# Side-chain swaps in a minibinder against a TrkA family potassium uptake protein

The target was a TrkA family potassium uptake protein from Acidobacteriota, possibly a single domain of it: MSRFAVIGLGRFGATLASRLYELGHEVLGVDSSEELVQAFRDRMSEVAVVDARDKAQLRALGLKDFDTVIISVGEHLEASTLAALYCKELGVRVIARAVNEDHGKILEALGVDEVIYPERDMALRLAERLSSKNLLDFVSLGPEFSIVEVAAPASFIGRSLAELDIRRRFGVHVIAVRDVLTENVTPAPPPDAKIRDSDVLVVLGGREELERFQRVK

The starting binder was a helical miniprotein of 65 residues: SRQKMVEATETWYELVEHERQGKATQEDVDDVERALEGFTPAEQRKIGEYAHKAADYVFRKRLGQ

Backbone model:
Amino acid sequence: MSRFAVIGLGRFGATLASRLYELGHEVLGVDSSEELVQAFRDRMSEVAVVDARDKAQLRALGLKDFDTVIISVGEHLEASTLAALYCKELGVRVIARAVNEDHGKILEALGVDEVIYPERDMALRLAERLSSKNLLDFVSLGPEFSIVEVAAPASFIGRSLAELDIRRRFGVHVIAVRDVLTENVTPAPPPDAKIRDSDVLVVLGGREELERFQRVK
Amino acid sequence: SRQKMVEATETWYELVEHERQGKATQEDVDDVERALEGFTPAEQRKIGEYAHKAADYVFRKRLGQ
Repeated sequence: MSRFAVIGLGRFGATLASRLYELGHEVLGVDSSEELVQAFRDRMSEVAVVDARDKAQLRALGLKDFDTVIISVGEHLEASTLAALYCKELGVRVIARAVNEDHGKILEALGVDEVIYPERDMALRLAERLSSKNLLDFVSLGPEFSIVEVAAPASFIGRSLAELDIRRRFGVHVIAVRDVLTENVTPAPPPDAKIRDSDVLVVLGGREELERFQRVK
Repeated sequence: SRQKMVEATETWYELVEHERQGKATQEDVDDVERALEGFTPAEQRKIGEYAHKAADYVFRKRLGQ
């Protein structure tokens, strides 16, 4: 059980806070809108009406005693930046939602422990799935790196990862293999493991390398 | 270099997976230390974050997520 504070109870923040509460954590939900705070008061441990731009109001919350503070006031750059600054001055772990790349760079410069881009990441994931027949899943790790799930190419079947030499040939890394028939997942597969026709490859790499890899037949 | 960051991320991911299986070795740790050479502390923090996200993704797939 951990203690979380969620600053900003818009769609993302409220969903996050409510789910953390359902999972058995202590959750403080914070928003400047009394209406939103009242709407969610029964879906989290405690709620507060606070203007995140007001240092005295933030200070009254006792945020230093929380395991993680999540800042999700994305439409108000000033509020997001000030809340992040105050929380980092307290030394607490901070996860912050960025609305764009420049906002994310500001948050990183303030020392935020993790910057997330929920809308961008979901849109990228959906676009990759719609654009590729071999792509079974796509997850962005950051602006430069992704994980994809691709059905094993026919040319790989019956050959080992060592024989295929995927790292050198394609510049990507097979980090797991999933067998769709048994649903078994083998993380960090051994190099002598042979690829079966029921295998899905979980692959880490850069965008250009992964796009090229997805086209292997 | 982006390719070196991908390689460092994969190396750290393997340490995380081995730790979760109770079979991490000093060689796993040394490999990560070597892979992180030349990166700034900020870059090293991002690599570790990515490695843990990758391990979490694989873990969720093992649970049928």

The site centered on the target's nonpolar strand residues I147, I175, V202 and L204. Loops contributed L141, F145 and P187, and charged residues such as R167, E144 and E149 lay around them. The binder met this surface with helix 1, which ran from target F145 past H173 to P187, and helix 3, which ran from target L141 to V185.

All effects on binding were estimated from computed structures, and none has been tested by experiment. Each design was compared with the parent sequence, the best one up to that point.

## E to D at position 7

Predicted affinity increased with this swap in helix 1. Binder E7 had only grazed target H173, whereas D7 hydrogen-bonded to it and formed a salt bridge with target R167. Since the charge was unchanged, the shorter side chain probably placed its carboxylate better. The design became the parent sequence.

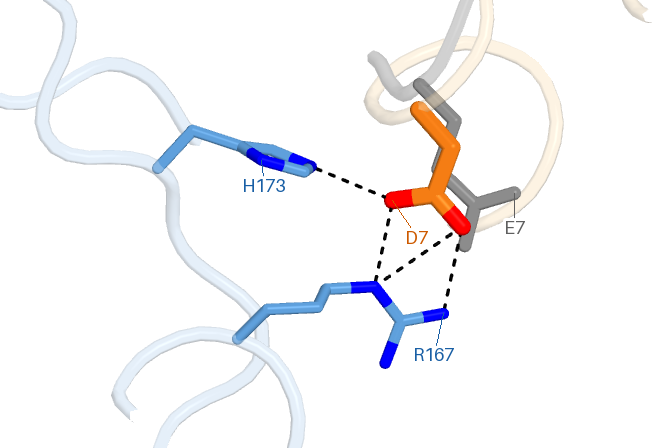
E to D at position 7 beside target R167 and H173, with the old side chain gray, the new one orange and target residues blue. Throughout, dashed lines are the polar contacts of just the one model drawn; the description keeps to bonds found in a majority of the models.

## D to Y at position 7 and A to W at position 54

This pair decreased predicted affinity sharply and was dropped. No reliable bound arrangement emerged, so the cause could only be inferred. Tyrosine removed the charge that had paired with target R167, while tryptophan added bulk to helix 3 where alanine had lain close to target L141, I147 and I175.

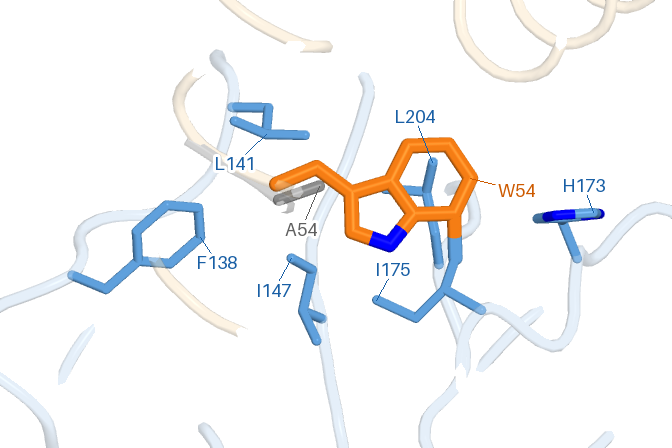
A to W at position 54, with target residues including L141, I147, I175 and L204.

## E to D at position 10 and K to A at position 61

Predicted affinity was essentially unchanged, and the parent sequence stayed. In helix 1, D10 added a hydrogen bond to the existing contact with target H173. In helix 3, A61 gave up the lysine's salt bridges to target D137 and E149. The gain and loss may have canceled, or both may have mattered little.

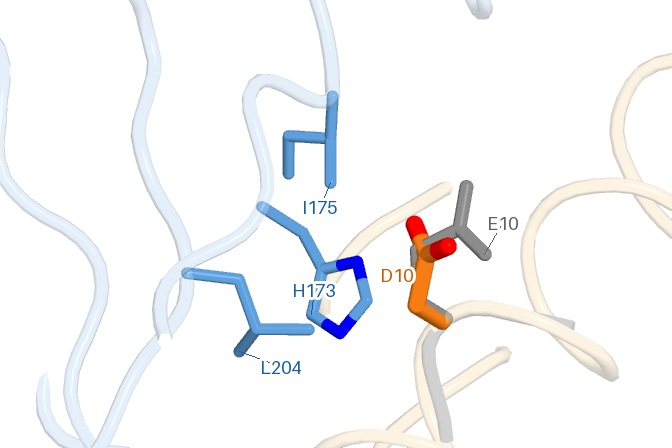
E to D at position 10, with target H173, I175 and L204.

## Y to R at position 57

A large decrease in predicted affinity followed this helix 3 swap. The tyrosine had rested against target V139, I147, E149 and V202 and hydrogen-bonded to target D137. With arginine, the binder could not be placed with confidence. A flexible, charged side chain was probably a poor substitute for a ring on that partly nonpolar patch, and Y57 was retained.

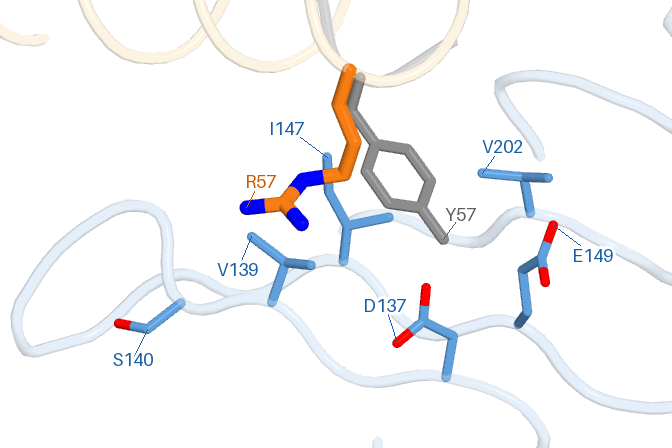
Y to R at position 57, laid onto the parent's pose, with target D137, V139, I147, E149 and V202.

## E to F at position 10 and R to F at position 62

Together these swaps increased predicted affinity, and both were carried forward. Binder F10 kept the contact with target H173 and extended to I175. In helix 3, R62 had leaned on target V185 and P187, whereas F62 met target E149, R178, V185 and V202. Both rings plausibly buried more nonpolar surface, though their contributions were not separated.

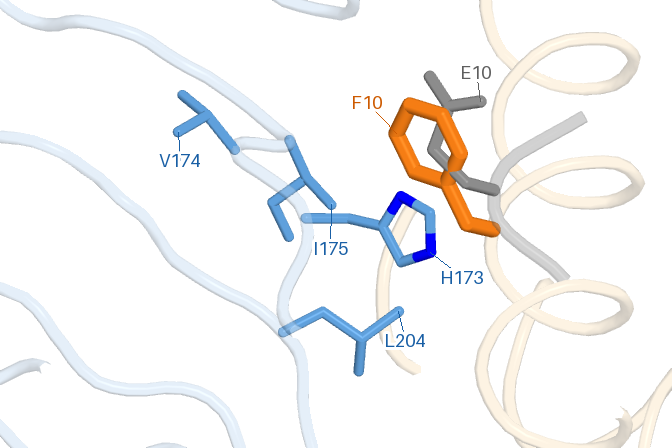
E to F at position 10, with target H173, V174, I175 and L204.

## Q to E at position 3 and E to D at position 17

Predicted affinity held steady, and neither helix 1 swap was kept. Binder Q3 had touched target R167 and hydrogen-bonded to the backbone of target G171, while E3 merely brushed R167. Either acid at position 17 reached target P187. The lost hydrogen bond apparently counted for little.

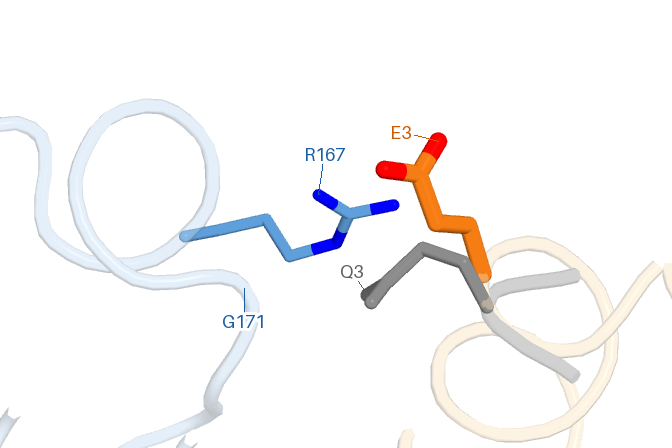
Q to E at position 3, with target R167 and G171.

## Y to L at position 50

This helix 3 swap made no appreciable difference to predicted affinity and was not adopted. Leucine lost the tyrosine's contact with target G142 but still covered L141 and F145, suggesting that nonpolar contact with this loop mattered more than aromaticity.

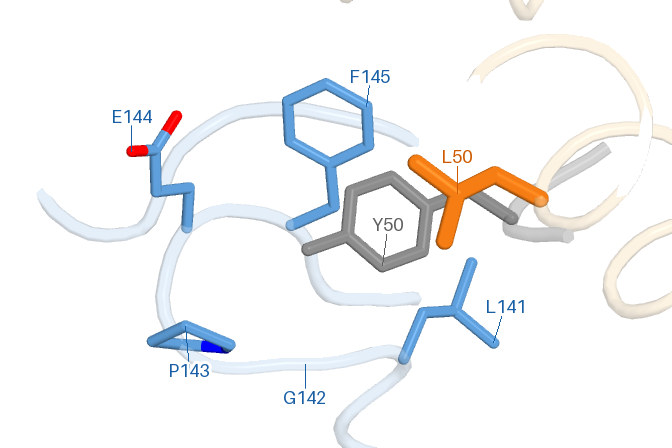
Y to L at position 50, with target residues L141 through F145.

## F to V at position 10 and E to Y at position 49

Predicted affinity decreased, so the parent sequence stood. Binder V10 still met target H173 and I175 and added L204, but binder T9 lost target L204 and binder V58 lost target I175. Position 49, in helix 3, went from no stable contact to a glancing one with target E114. The small, β-branched valine may have disturbed nearby packing, although the tyrosine could not be excluded as a cause.

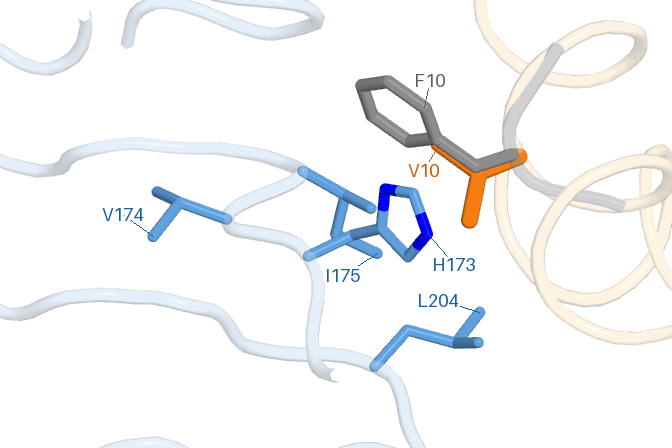
F to V at position 10, with target H173, V174, I175 and L204.

## V to L at position 6

Lengthening this helix 1 side chain increased predicted affinity. Valine had contacted target F145 and G205, and leucine reached H173 and L204 as well. Elsewhere, binder K53 gained a hydrogen bond to the backbone of target L141, and binder Q3 lost its bond to target G171. Leucine probably filled the space between loop and strands more completely, and it entered the parent sequence.

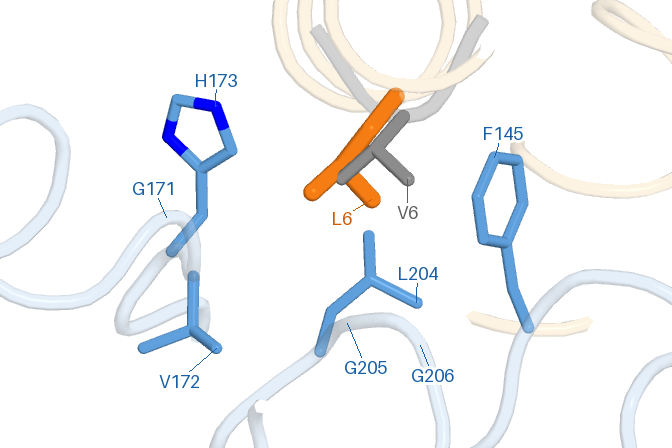
V to L at position 6, with target residues including F145, H173, L204 and G205.

## E to V at position 14

Predicted affinity remained about level. On helix 1, valine settled against target A188, which the glutamate had only skimmed. So small a contact seemed to offer little, and E14 stayed.

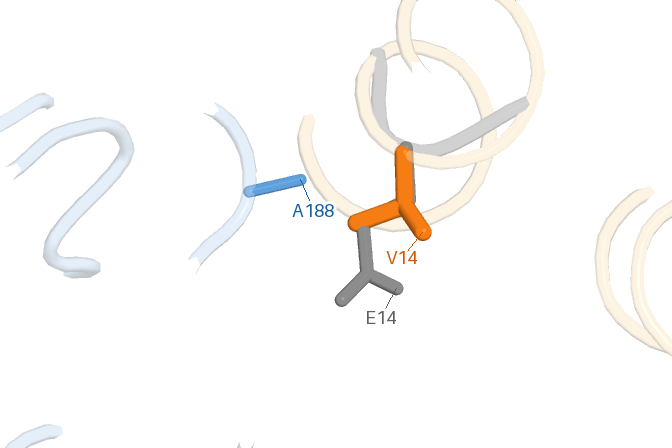
E to V at position 14, with target A188.

## K to R at position 46

The design roughly matched the parent sequence in predicted affinity and was set aside. Both side chains formed a salt bridge from helix 3 to target E144, and arginine's closer packing against that residue brought no evident benefit.

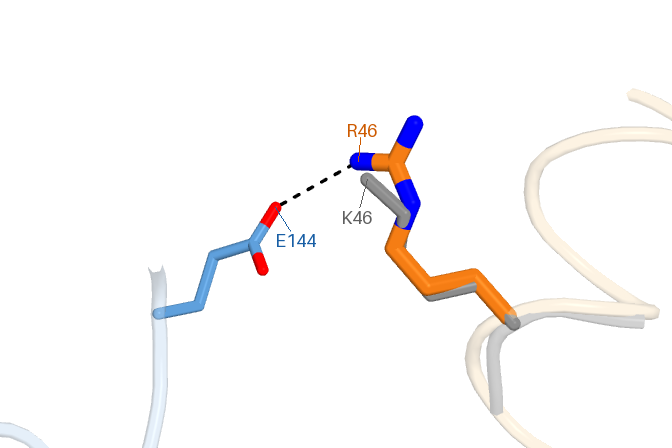
K to R at position 46, with target E144.

## F to Y at position 10

Adding the hydroxyl left predicted affinity much as it was, and the parent sequence did not change. Either ring lay against target H173 and I175, and the hydroxyl found no new partner.

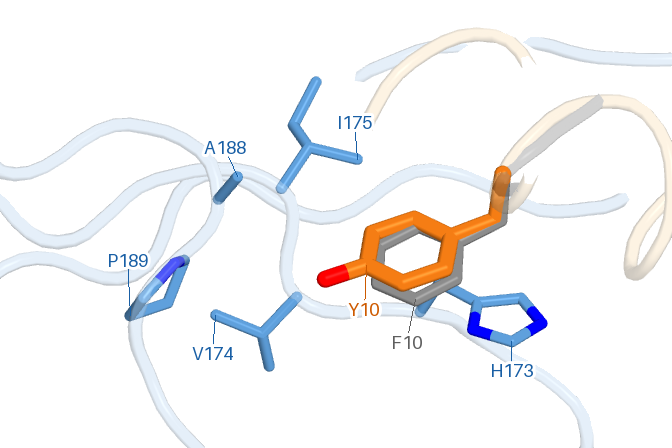
F to Y at position 10, with target H173, V174, I175, A188 and P189.

## F to Y at position 10 and E to A at position 17

Predicted affinity increased, and both swaps passed into the parent sequence. Binder Y10 kept the ring's contacts with target H173 and I175. Binder E17 had rested on target P187, whereas A17 made only faint contact with P187 and A188. Binder Q21 and F59 now reached that proline, and binder Y50 gained a hydrogen bond to the backbone of target E144.

Because tyrosine alone had been neutral, the comparison pointed to alanine, at least in the presence of Y10. Removing the long, charged side chain may have let its neighbors close around the proline.

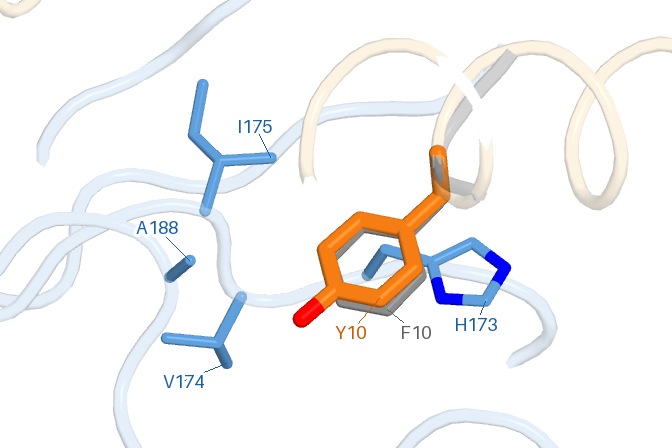
F to Y at position 10, with target H173, V174, I175 and A188.

## E to W at position 14

There was little change in predicted affinity, and the swap was not kept. Tryptophan spread over target A188 and P189, well beyond the glutamate's light touch, while binder L63 lost contact with target V185. As with valine here, more contact did not yield a predicted gain.

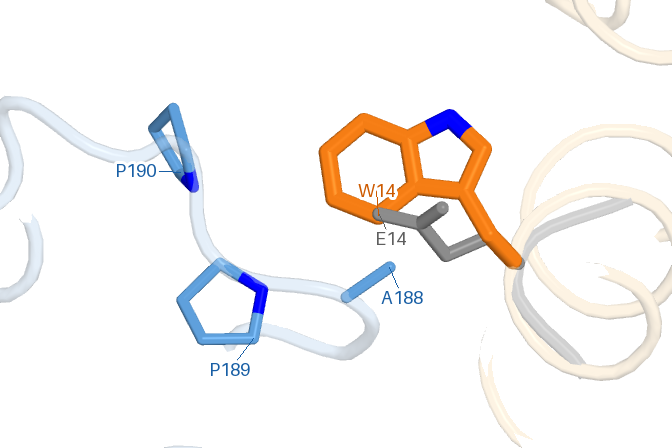
E to W at position 14, with target A188, P189 and P190.

## L to F at position 6

This swap decreased predicted affinity. Phenylalanine kept target F145 and G205 but exchanged the strand residues H173 and L204 for the loop residues E144 and G206. Binder Y50 also lost its hydrogen bond to the backbone of target E144. The ring seemed too large or rigid for the space that leucine filled, and L6 remained.

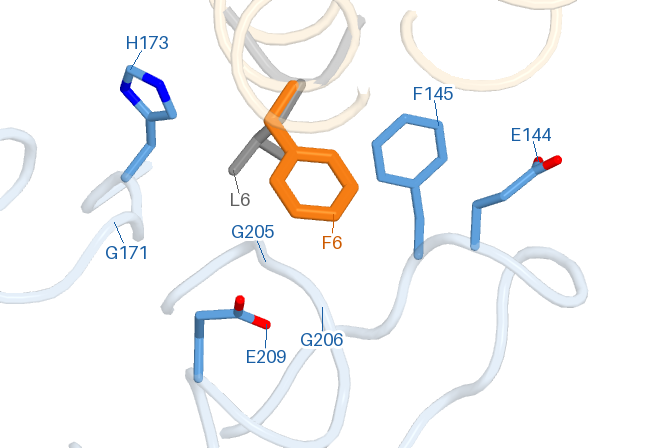
L to F at position 6, with target residues including E144, F145, H173, G205 and G206.

## L to F at position 63

Predicted affinity hardly moved, so leucine stayed. Near the end of helix 3, either side chain lay against target V185 and P187. The ring found no additional partner, and binder F62 lost its contact with target E149.

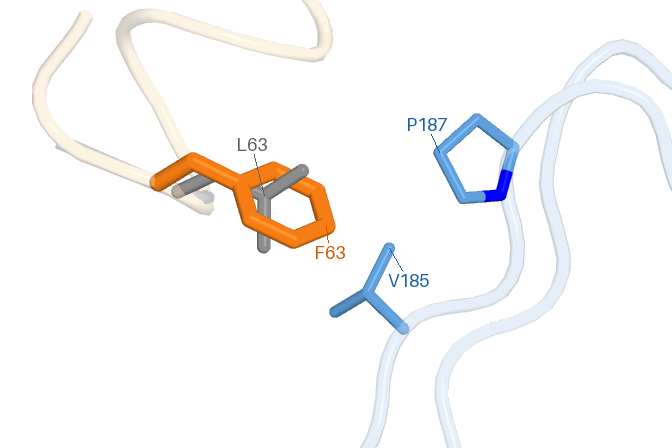
L to F at position 63, with the old binder laid onto the new pose beside target V185 and P187.

## R to Q at position 2 and H to R at position 18

These helix 1 swaps were neutral for predicted affinity and were not retained. Binder Q2 stayed against target F145 but lacked the arginine's salt bridge to target E209. Binder R18 made no lasting contact where histidine had grazed target A188. The salt bridge appeared dispensable, as exposed ion pairs often are.

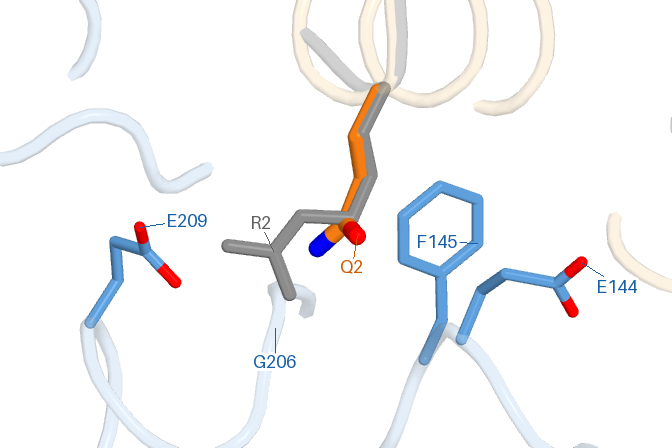
R to Q at position 2, with target E144, F145, G206 and E209.

## Y to W at position 50 and A to W at position 54

Predicted affinity decreased greatly, and the parent sequence was kept. Binder W50 held on to target L141 and hydrogen-bonded to the backbone of target S140, but left G142, E144 and F145. Binder W54 pressed against target L141 and L204, while binder M5 and L6 lost contacts with target F145 and G205, respectively.

The added bulk may have pried helix 1 away. Both designs containing W54 fared badly, which cast suspicion on it, but it was never tried alone.

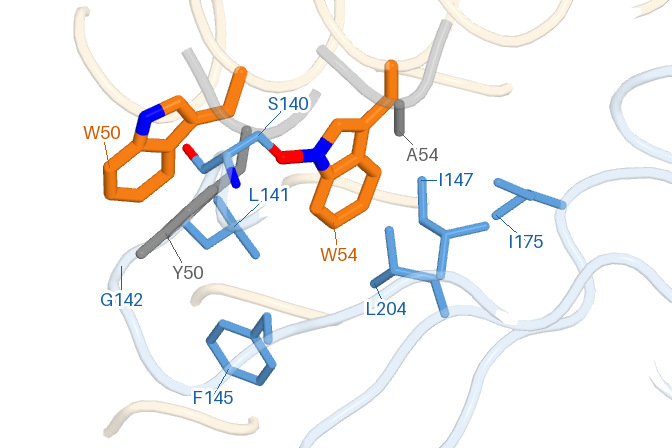
Y to W at position 50 and A to W at position 54, with target residues including S140, L141, F145 and L204.

## The resulting binder and its site

The best design overall, with a large increase in predicted affinity over the start, was: SRQKMLDATYTWYELVAHERQGKATQEDVDDVERALEGFTPAEQRKIGEYAHKAADYVFRKFLGQ

It carried V to L at position 6, E to D at position 7, E to Y at position 10, E to A at position 17 and R to F at position 62.

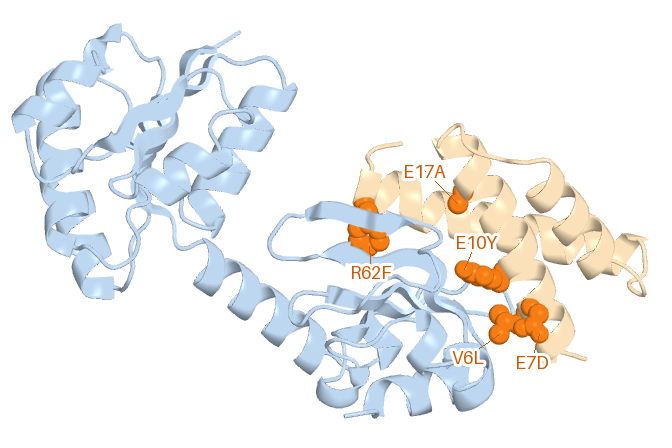
The final complex, with the target pale blue, the binder pale orange and side chains that differ from the start as orange spheres.

The predictions favored closely fitted nonpolar side chains bordered by a well-placed charge. On helix 1, this meant leucine at position 6, between target F145 and L204, and aspartate at position 7, facing target R167 and H173. Either phenylalanine or tyrosine served at position 10, over target H173 and I175, and alanine was favored at position 17, near target P187, when paired with Y10. On helix 3, the predictions favored tyrosine at position 57, over target V139, I147 and V202, and phenylalanine at position 62, which was tested only together with a ring at position 10. Position 50 accepted tyrosine or leucine.

The predictions argued against arginine at position 57 and against either valine or phenylalanine in place of L6. With less certainty, because the swaps came in pairs, they disfavored tryptophan at positions 54 and 50, tyrosine at positions 7 and 49, and valine at position 10. Swaps at positions 2, 3, 14, 18, 46 and 63 changed little, even when they added contacts.